User: The target is a sulfurtransferase TusA family protein from the Terrabacteria group.

Target sequence: MTGPSAPAAVLDNRSAPCAIGLIRAAERVRALAPGQELEVLSRDRFAPYEVPLWAERDGHALLAQERTGLWPRRYWRFRIRRG

Starting antibody Fv: VH: EVQLQQSGPELVQPGASVKISCKTSGYTFTRKPMHWVKQSHGKSLEWIGGIKPRNGKTSYKQSFKDKATLTVDKSSSTAYMELNSLTSEDSAVYYCATGGGRYWGQGTLVTVSA VL: DILLTQSPAILSVSPGERVSFSCRASQSVSVFFHWFQQRINGSPRLLIEYISLRASGIPSRFSGSGSGTDFTLTINSVESEDIADYYCQQKLSYPLTFGSGTKLEIK

Structure prediction before any mutation:
Amino acid sequence: MTGPSAPAAVLDNRSAPCAIGLIRAAERVRALAPGQELEVLSRDRFAPYEVPLWAERDGHALLAQERTGLWPRRYWRFRIRRG
Amino acid sequence: EVQLQQSGPELVQPGASVKISCKTSGYTFTRKPMHWVKQSHGKSLEWIGGIKPRNGKTSYKQSFKDKATLTVDKSSSTAYMELNSLTSEDSAVYYCATGGGRYWGQGTLVTVSA
Amino acid sequence: DILLTQSPAILSVSPGERVSFSCRASQSVSVFFHWFQQRINGSPRLLIEYISLRASGIPSRFSGSGSGTDFTLTINSVESEDIADYYCQQKLSYPLTFGSGTKLEIK
Repeated sequence: MTGPSAPAAVLDNRSAPCAIGLIRAAERVRALAPGQELEVLSRDRFAPYEVPLWAERDGHALLAQERTGLWPRRYWRFRIRRG
Repeated sequence: EVQLQQSGPELVQPGASVKISCKTSGYTFTRKPMHWVKQSHGKSLEWIGGIKPRNGKTSYKQSFKDKATLTVDKSSSTAYMELNSLTSEDSAVYYCATGGGRYWGQGTLVTVSA
Repeated sequence: DILLTQSPAILSVSPGERVSFSCRASQSVSVFFHWFQQRINGSPRLLIEYISLRASGIPSRFSGSGSGTDFTLTINSVESEDIADYYCQQKLSYPLTFGSGTKLEIK
């Protein structure tokens, strides 16, 4: 992996409804150049399943996925490299 | 500019095999899965299967598992689909597609004659 | 397999009319739902991805809506170049599946 080490954009979906958050991610990644990174933040319980699936279906790479933040406000952080 | 250029039309006899190529350019071949789609005359689109060029991993619709074989050649950025034991039911246009459906080849007409 | 049922099979409208295409999935496809256009002798063309996101270069008269299992493609004011077949697709699970299509005709 040879892409940039810091994200070109951050999408904070932590207060977005489930479906809207993923649509926003799909839209935001289109504004990036191939190889640039998008960081996505989400509290949606389905995010650890749907974000990786979205990346795979559209030919992006999931570089990292972690659960972070302080209880009870934990959230998911994803790093996606546009393919 | 992303391009998927497919091999030309095929007229073949029943029982034969055909290998369709899909030569790609304008993007990093190994970073996107390649999918193949069948369209019989006057009918809808039917997903055949997909292949990940980086490692050759394939997924097939069950009905095509014994009919189609997907391969890639990374050095030429080309994907291939081989159809075996052809019958008249295999007569169709076959497409390659990538980028989540953003990029399609022009289609390859396969006609299986009696 | 997730079945996609498109209705109607044929839409016949006059230029300038608003038209809607319906597609219903046999189970939820979440947001992994897309629309394609196919003109005669052409390859499929991505119109709408992820329910409502227009693909690059698609005119604003096209819009998508819906959720879960029920989805709609709308052309606000039909133009002659919109004569085509329209297909829905789900990408949630393999096998990827398409609807049977709706043919748009101009009266």

Advisor: None of these binders has been made or assayed; all structures and effects on binding are predictions.

User: Numbering sequentially along each chain, the first step is light-chain S52I. What happens?

Advisor: It ranks higher than the start and becomes the incumbent. In CDR-L2, serine only grazes target I23, whereas isoleucine packs against it. Neighboring light-chain L53 also reaches I23, while losing its contact with target R30. The gain probably comes from covering a hydrophobic helix residue with nonpolar side chains.

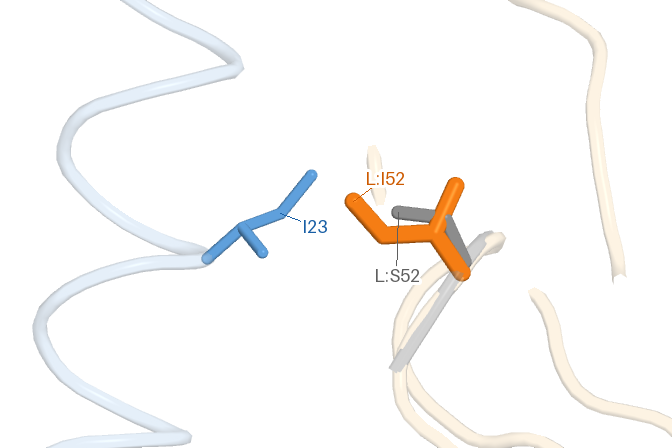
Light-chain S52I beside target I23, with the old side chain gray, the new one orange and the target blue. In every panel, a dashed line is a polar contact in that particular model; the text goes by what most predictions agree on, which may be fewer bonds.

User: What about light-chain F32Y with Y50L?

Advisor: The pair scores far below the incumbent. In CDR-L1, F32 rests against target L22, E50, L53 and W54; tyrosine hydrogen-bonds to E50 but loses L22. In CDR-L2, Y50 lies against target A26, W54 and D58 and hydrogen-bonds to D58; leucine trades all that for contact with target I23. Light-chain S30 also loses its hydrogen bond to E50. Either substitution could be responsible.

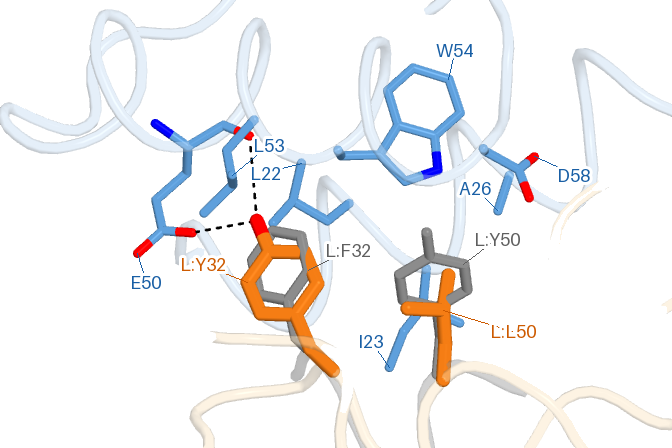
Light-chain F32Y and Y50L with target L22, I23, A26, E50, L53, W54 and D58.

User: And light-chain F32Q with E49I?

Advisor: This ranks far worse. The variant cannot be placed reliably on the target, so its contacts are unknown. Glutamine replaces a ring nestled among largely hydrophobic residues, and isoleucine cannot keep the salt bridge from framework E49 to target R30. Both losses are plausible causes.

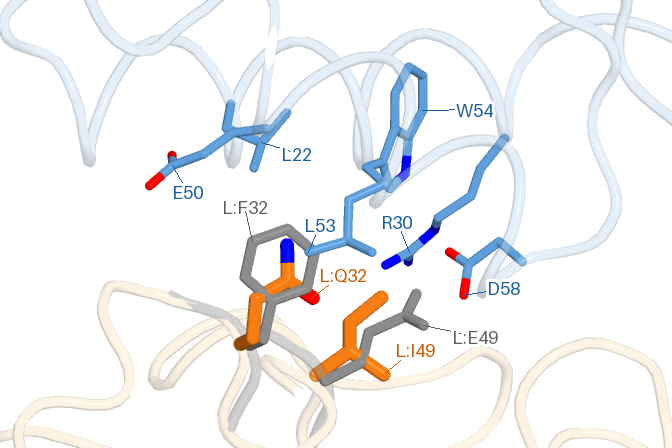
Light-chain F32Q and E49I laid onto the earlier design's pose, with target L22, R30, E50, L53, W54 and D58.

User: How does heavy-chain R102E with light-chain Y50D fare?

Advisor: Predicted affinity is much lower. R102, in CDR-H3, only skims target R30 and D58 in the incumbent, and glutamate finds no lasting contact. Aspartate at light-chain 50 gives up the ring's packing and hydrogen bond and puts a negative charge beside D58. Repulsion likely contributes, though the two substitutions are not separated.

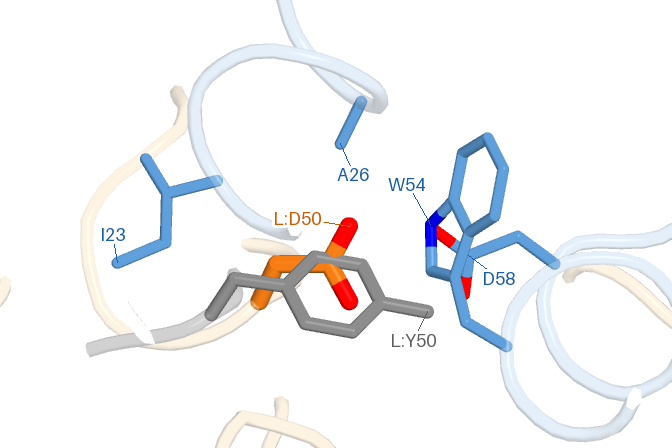
Light-chain Y50D with target I23, A26, W54 and D58.

User: What does light-chain Y50F do?

Advisor: It ranks lower. Phenylalanine keeps the packing against target A26, W54 and D58, but has no hydroxyl to donate a hydrogen bond to D58. Since no other contact changes, that bond appears to matter in its own right.

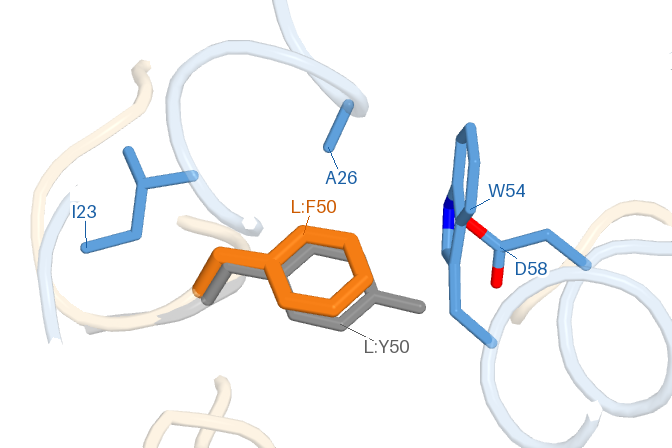
Light-chain Y50F with target I23, A26, W54 and D58.

User: Next is heavy-chain K52S with light-chain R54E.

Advisor: Together they are predicted to diminish binding. K52, in CDR-H2, leans on target E56, while serine makes no stable contact. Light-chain 54 keeps its hydrogen bond to target R30, which uses the binder's backbone. Heavy-chain R54 also ends up near the like-charged target R81. The lost packing or that repulsion may account for the drop.

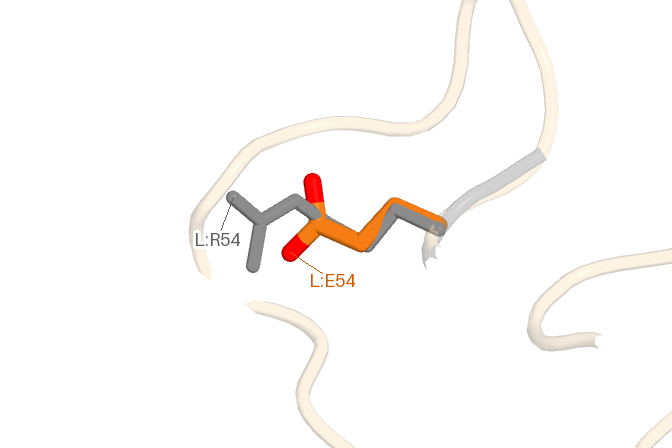
Light-chain R54E, with no target residue close enough to draw.

User: And light-chain Y94W?

Advisor: It scores below the incumbent. This CDR-L3 tyrosine both packs against target R57 and hydrogen-bonds to it; tryptophan keeps only the packing. Heavy-chain K52 also leaves target E56, and heavy-chain R54 approaches target R81. The larger ring seems to offer nothing that offsets these changes.

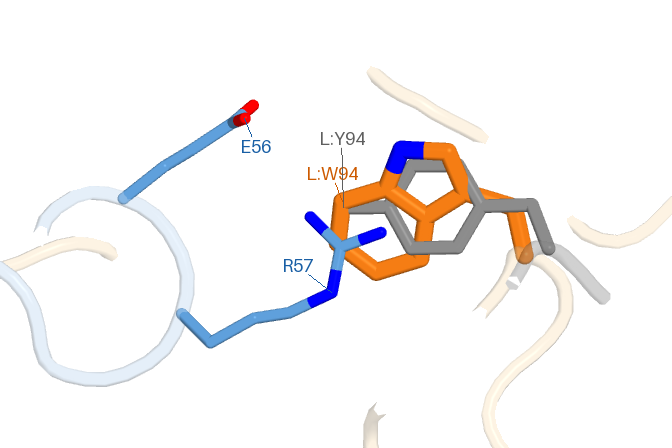
Light-chain Y94W with target E56 and R57.

User: What comes of light-chain K91L with L92F?

Advisor: The pair ranks better and joins S52I in the incumbent. Both CDR-L3 positions keep their backbone hydrogen bonds to target R57. Leucine still lies along R57, though the lysine's salt bridge to target D58 is gone. Phenylalanine adds contact with target L53, and light-chain F32 now reaches R57. Extra nonpolar packing may outweigh the lost charge pair, but neither substitution can be credited alone.

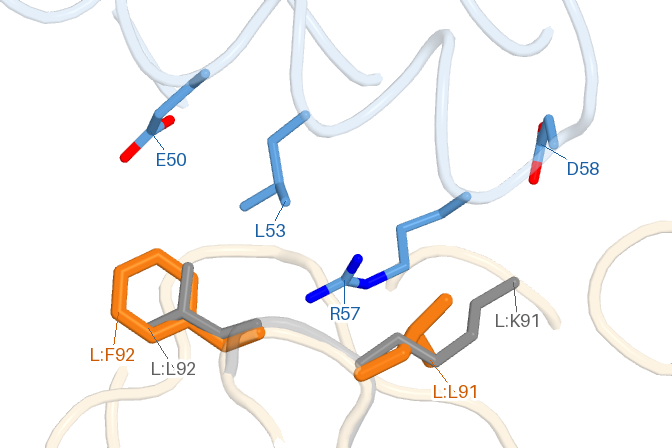
Light-chain K91L and L92F with target E50, L53, R57 and D58.

User: How about heavy-chain R31Y with light-chain Y94E?

Advisor: The ranking is about the same, so the incumbent stays. In CDR-H1, tyrosine replaces a like-charge encounter with target R81 by a hydrogen bond, and still touches target G83. At light-chain 94, glutamate exchanges packing against target R57 for a salt bridge, but sits near the negative target E56. Heavy-chain K52 gains a salt bridge to E56, while light-chain F92 loses its backbone bond to R57. Gains and losses may cancel.

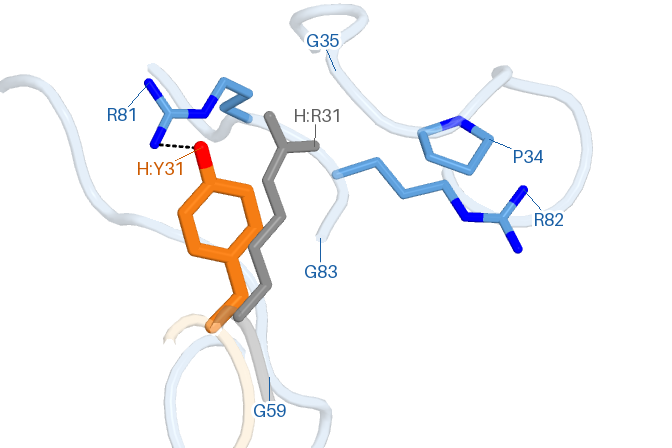
Heavy-chain R31Y with target residues including G59, R81, R82 and G83.

User: And light-chain S30W with Y94S?

Advisor: Predicted affinity is lower. In CDR-L1, tryptophan swaps the serine's hydrogen bond to target E50 for packing against target F46 and E50. Serine at light-chain 94 hardly reaches target R57, where the tyrosine ring rests. The new packing apparently fails to cover the combined losses.

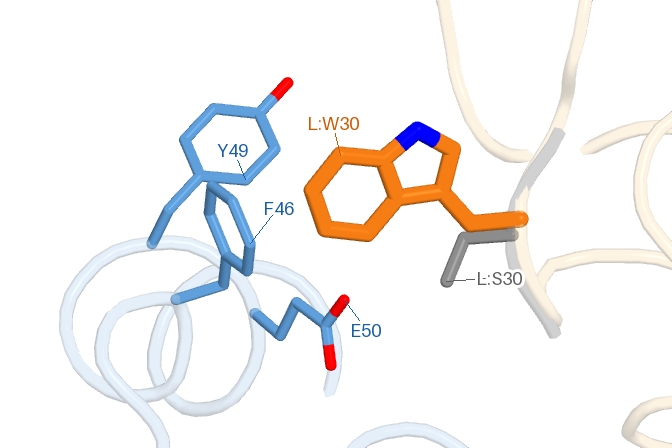
Light-chain S30W with target F46, Y49 and E50.

User: What does heavy-chain P33Y do?

Advisor: It scores about level with the incumbent and is not kept. The CDR-H1 proline only brushes target E56, R57 and G59. Tyrosine packs against E56 and hydrogen-bonds to it, but heavy-chain K52 loses its own contact there, so one interaction may simply replace another.

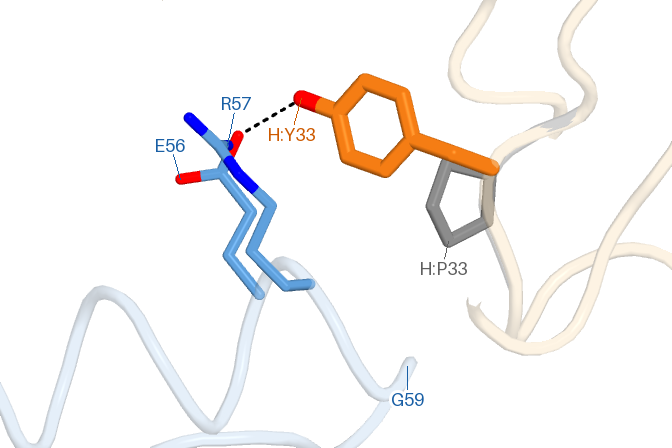
Heavy-chain P33Y with target E56, R57 and G59.

User: The next step is light-chain Y50N with S93N.

Advisor: It ranks much lower. Asparagine at 50 makes only glancing contact with target I23, A26 and D58, lacking the tyrosine's packing and hydrogen bond. Position 93 remains marginal beside target R57. Heavy-chain R102 also loses its salt bridge to D58. Y50N is the likelier cause, given the other results at that position, but it is not isolated here.

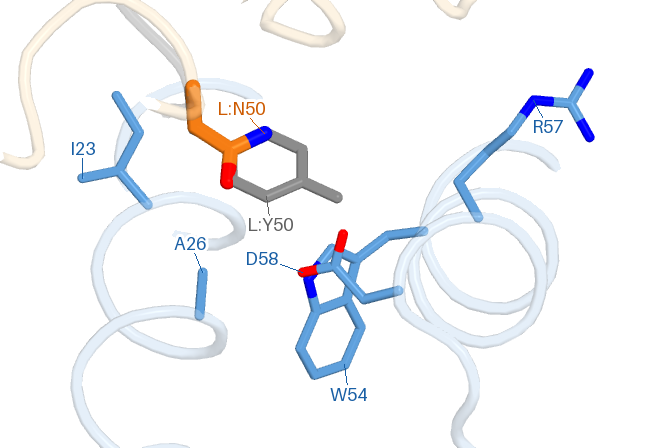
Light-chain Y50N with target I23, A26, W54, R57 and D58.

User: What about heavy-chain R31V with P33Y?

Advisor: This combination is predicted to boost binding and becomes the incumbent. Valine keeps the contact with target G83 without placing a positive charge near target R81. Tyrosine takes over from heavy-chain K52 against target E56. Because P33Y alone makes little difference on the same background, R31V appears to tip the balance, perhaps by relieving repulsion. Whether it needs the tyrosine alongside is unknown.

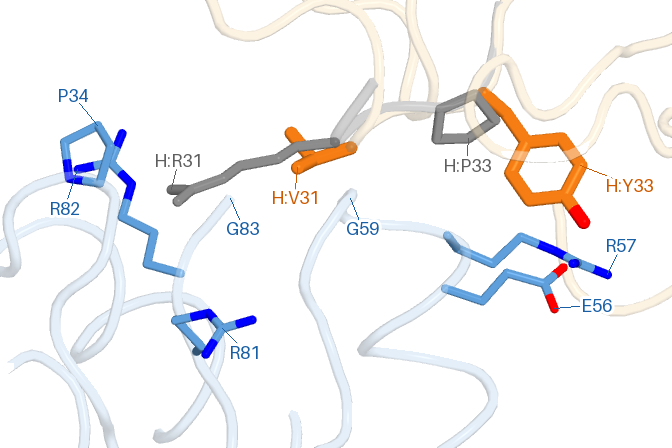
Heavy-chain R31V and P33Y with target residues including E56, R57, R81 and G83.

User: And heavy-chain Y33P with R102D?

Advisor: That ranks worse. Restoring proline gives up the ring's contact with target E56, although heavy-chain K52 returns there and forms a salt bridge. R102 has a salt bridge to target D58 and a hydrogen bond to its backbone; aspartate makes no persistent contact. Losing that positive partner is a plausible cause, but the reversion may share responsibility.

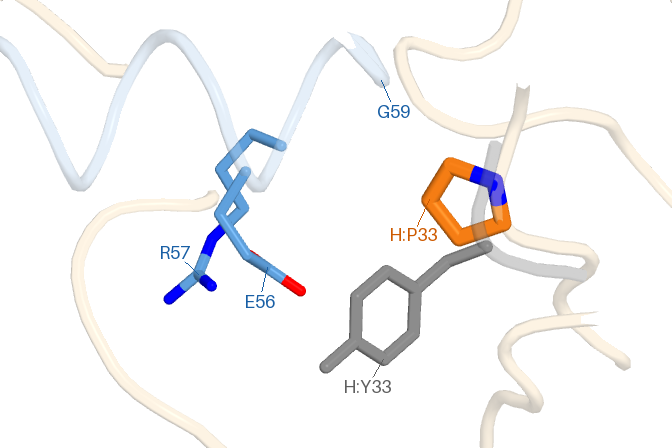
Heavy-chain Y33P with target E56, R57 and G59.

User: How does light-chain Y94S fare by itself?

Advisor: It scores below the incumbent. Serine scarcely touches target R57, against which tyrosine packs, and light-chain F92 loses its backbone hydrogen bond to the same arginine. The ring may therefore help hold the surrounding loop against R57.

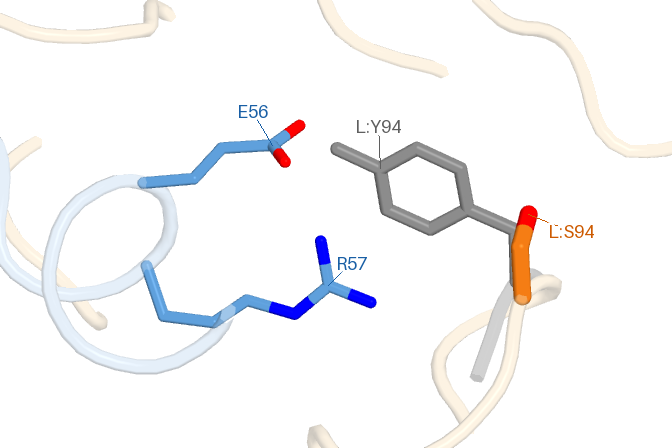
Light-chain Y94S with target E56 and R57.

User: And light-chain F32V?

Advisor: Predicted affinity is far lower. Phenylalanine spans target L22, L53, W54 and R57, whereas the valine variant has no dependable binding pose. A short, branched side chain presumably cannot bridge those residues, which suggests that hydrophobicity without reach is insufficient here.

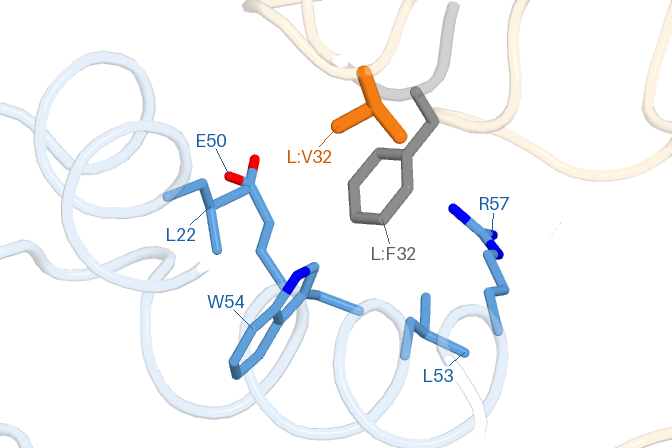
Light-chain F32V with target L22, E50, L53, W54 and R57.

User: What happens with light-chain S30E and S93Y?

Advisor: They score far below the incumbent. Serine's hydrogen bond to target E50 gives way to two negative charges close together. At 93, tyrosine only grazes target R57, as serine does, while light-chain F92 gains contact with target Y49. Repulsion at E50 is the most apparent explanation, though a cost from S93Y cannot be excluded.

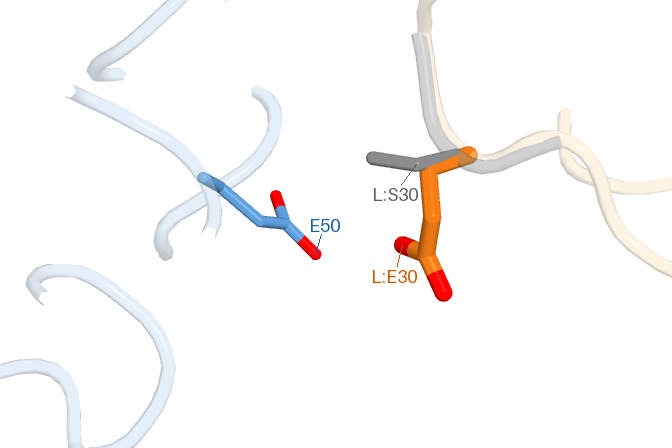
Light-chain S30E with target E50.

User: And light-chain F32L with Y94R?

Advisor: The variant ranks lower. Leucine keeps the phenylalanine's contacts with target L53 and W54 but loses target L22 and R57. Arginine at 94 forms a salt bridge to target E56, yet replaces packing against R57 with a nearby like charge. Reduced coverage and repulsion could both contribute.

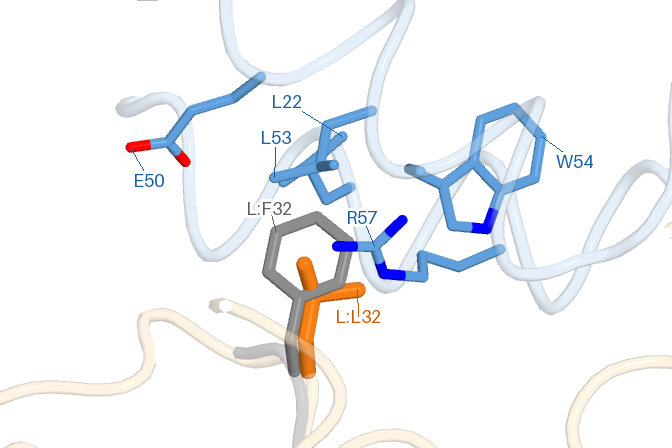
Light-chain F32L with target L22, E50, L53, W54 and R57.

User: Which design is best overall?

Advisor: The incumbent from step 13, carrying heavy-chain R31V and P33Y and light-chain S52I, K91L and L92F. It ranks far better than the start, and its interface is predicted with confidence.

Its sequence is: VH: EVQLQQSGPELVQPGASVKISCKTSGYTFTVKYMHWVKQSHGKSLEWIGGIKPRNGKTSYKQSFKDKATLTVDKSSSTAYMELNSLTSEDSAVYYCATGGGRYWGQGTLVTVSA VL: DILLTQSPAILSVSPGERVSFSCRASQSVSVFFHWFQQRINGSPRLLIEYIILRASGIPSRFSGSGSGTDFTLTINSVESEDIADYYCQQLFSYPLTFGSGTKLEIK

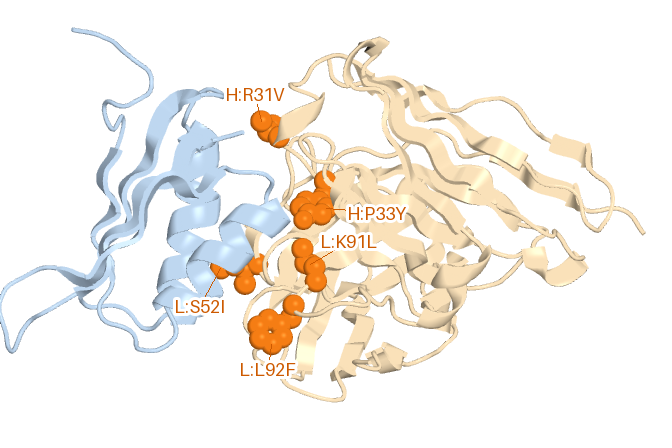
The whole final complex, with the target pale blue, the binder pale orange and the side chains that differ from the start as orange spheres.

User: What does this target want from a binder?

Advisor: The predictions favor two light-chain aromatics against the target's helices: phenylalanine at 32, spanning target L22, L53, W54 and R57, and tyrosine at 50, covering target A26 and W54 while bonding to target D58. Around them, they favor nonpolar packing, with light-chain I52 on target I23 and the light-chain L91 and F92 pair on target R57 and L53. Tyrosine suits light-chain 94 better than serine or tryptophan. On the heavy chain, uncharged V31 alongside Y33 is preferred.

The best design also keeps light-chain S30 bonded to target E50, light-chain E49 paired with target R30, and heavy-chain R102 paired with target D58, although the evidence for each comes from double substitutions.

The predictions argue against shrinking light-chain 32 or removing the hydroxyl at light-chain 50 and, less directly, against acidic residues facing target E50 or D58. Charge at light-chain 94 also calls for caution: target E56 and R57 are adjacent, so either sign finds both a partner and a repelling neighbor.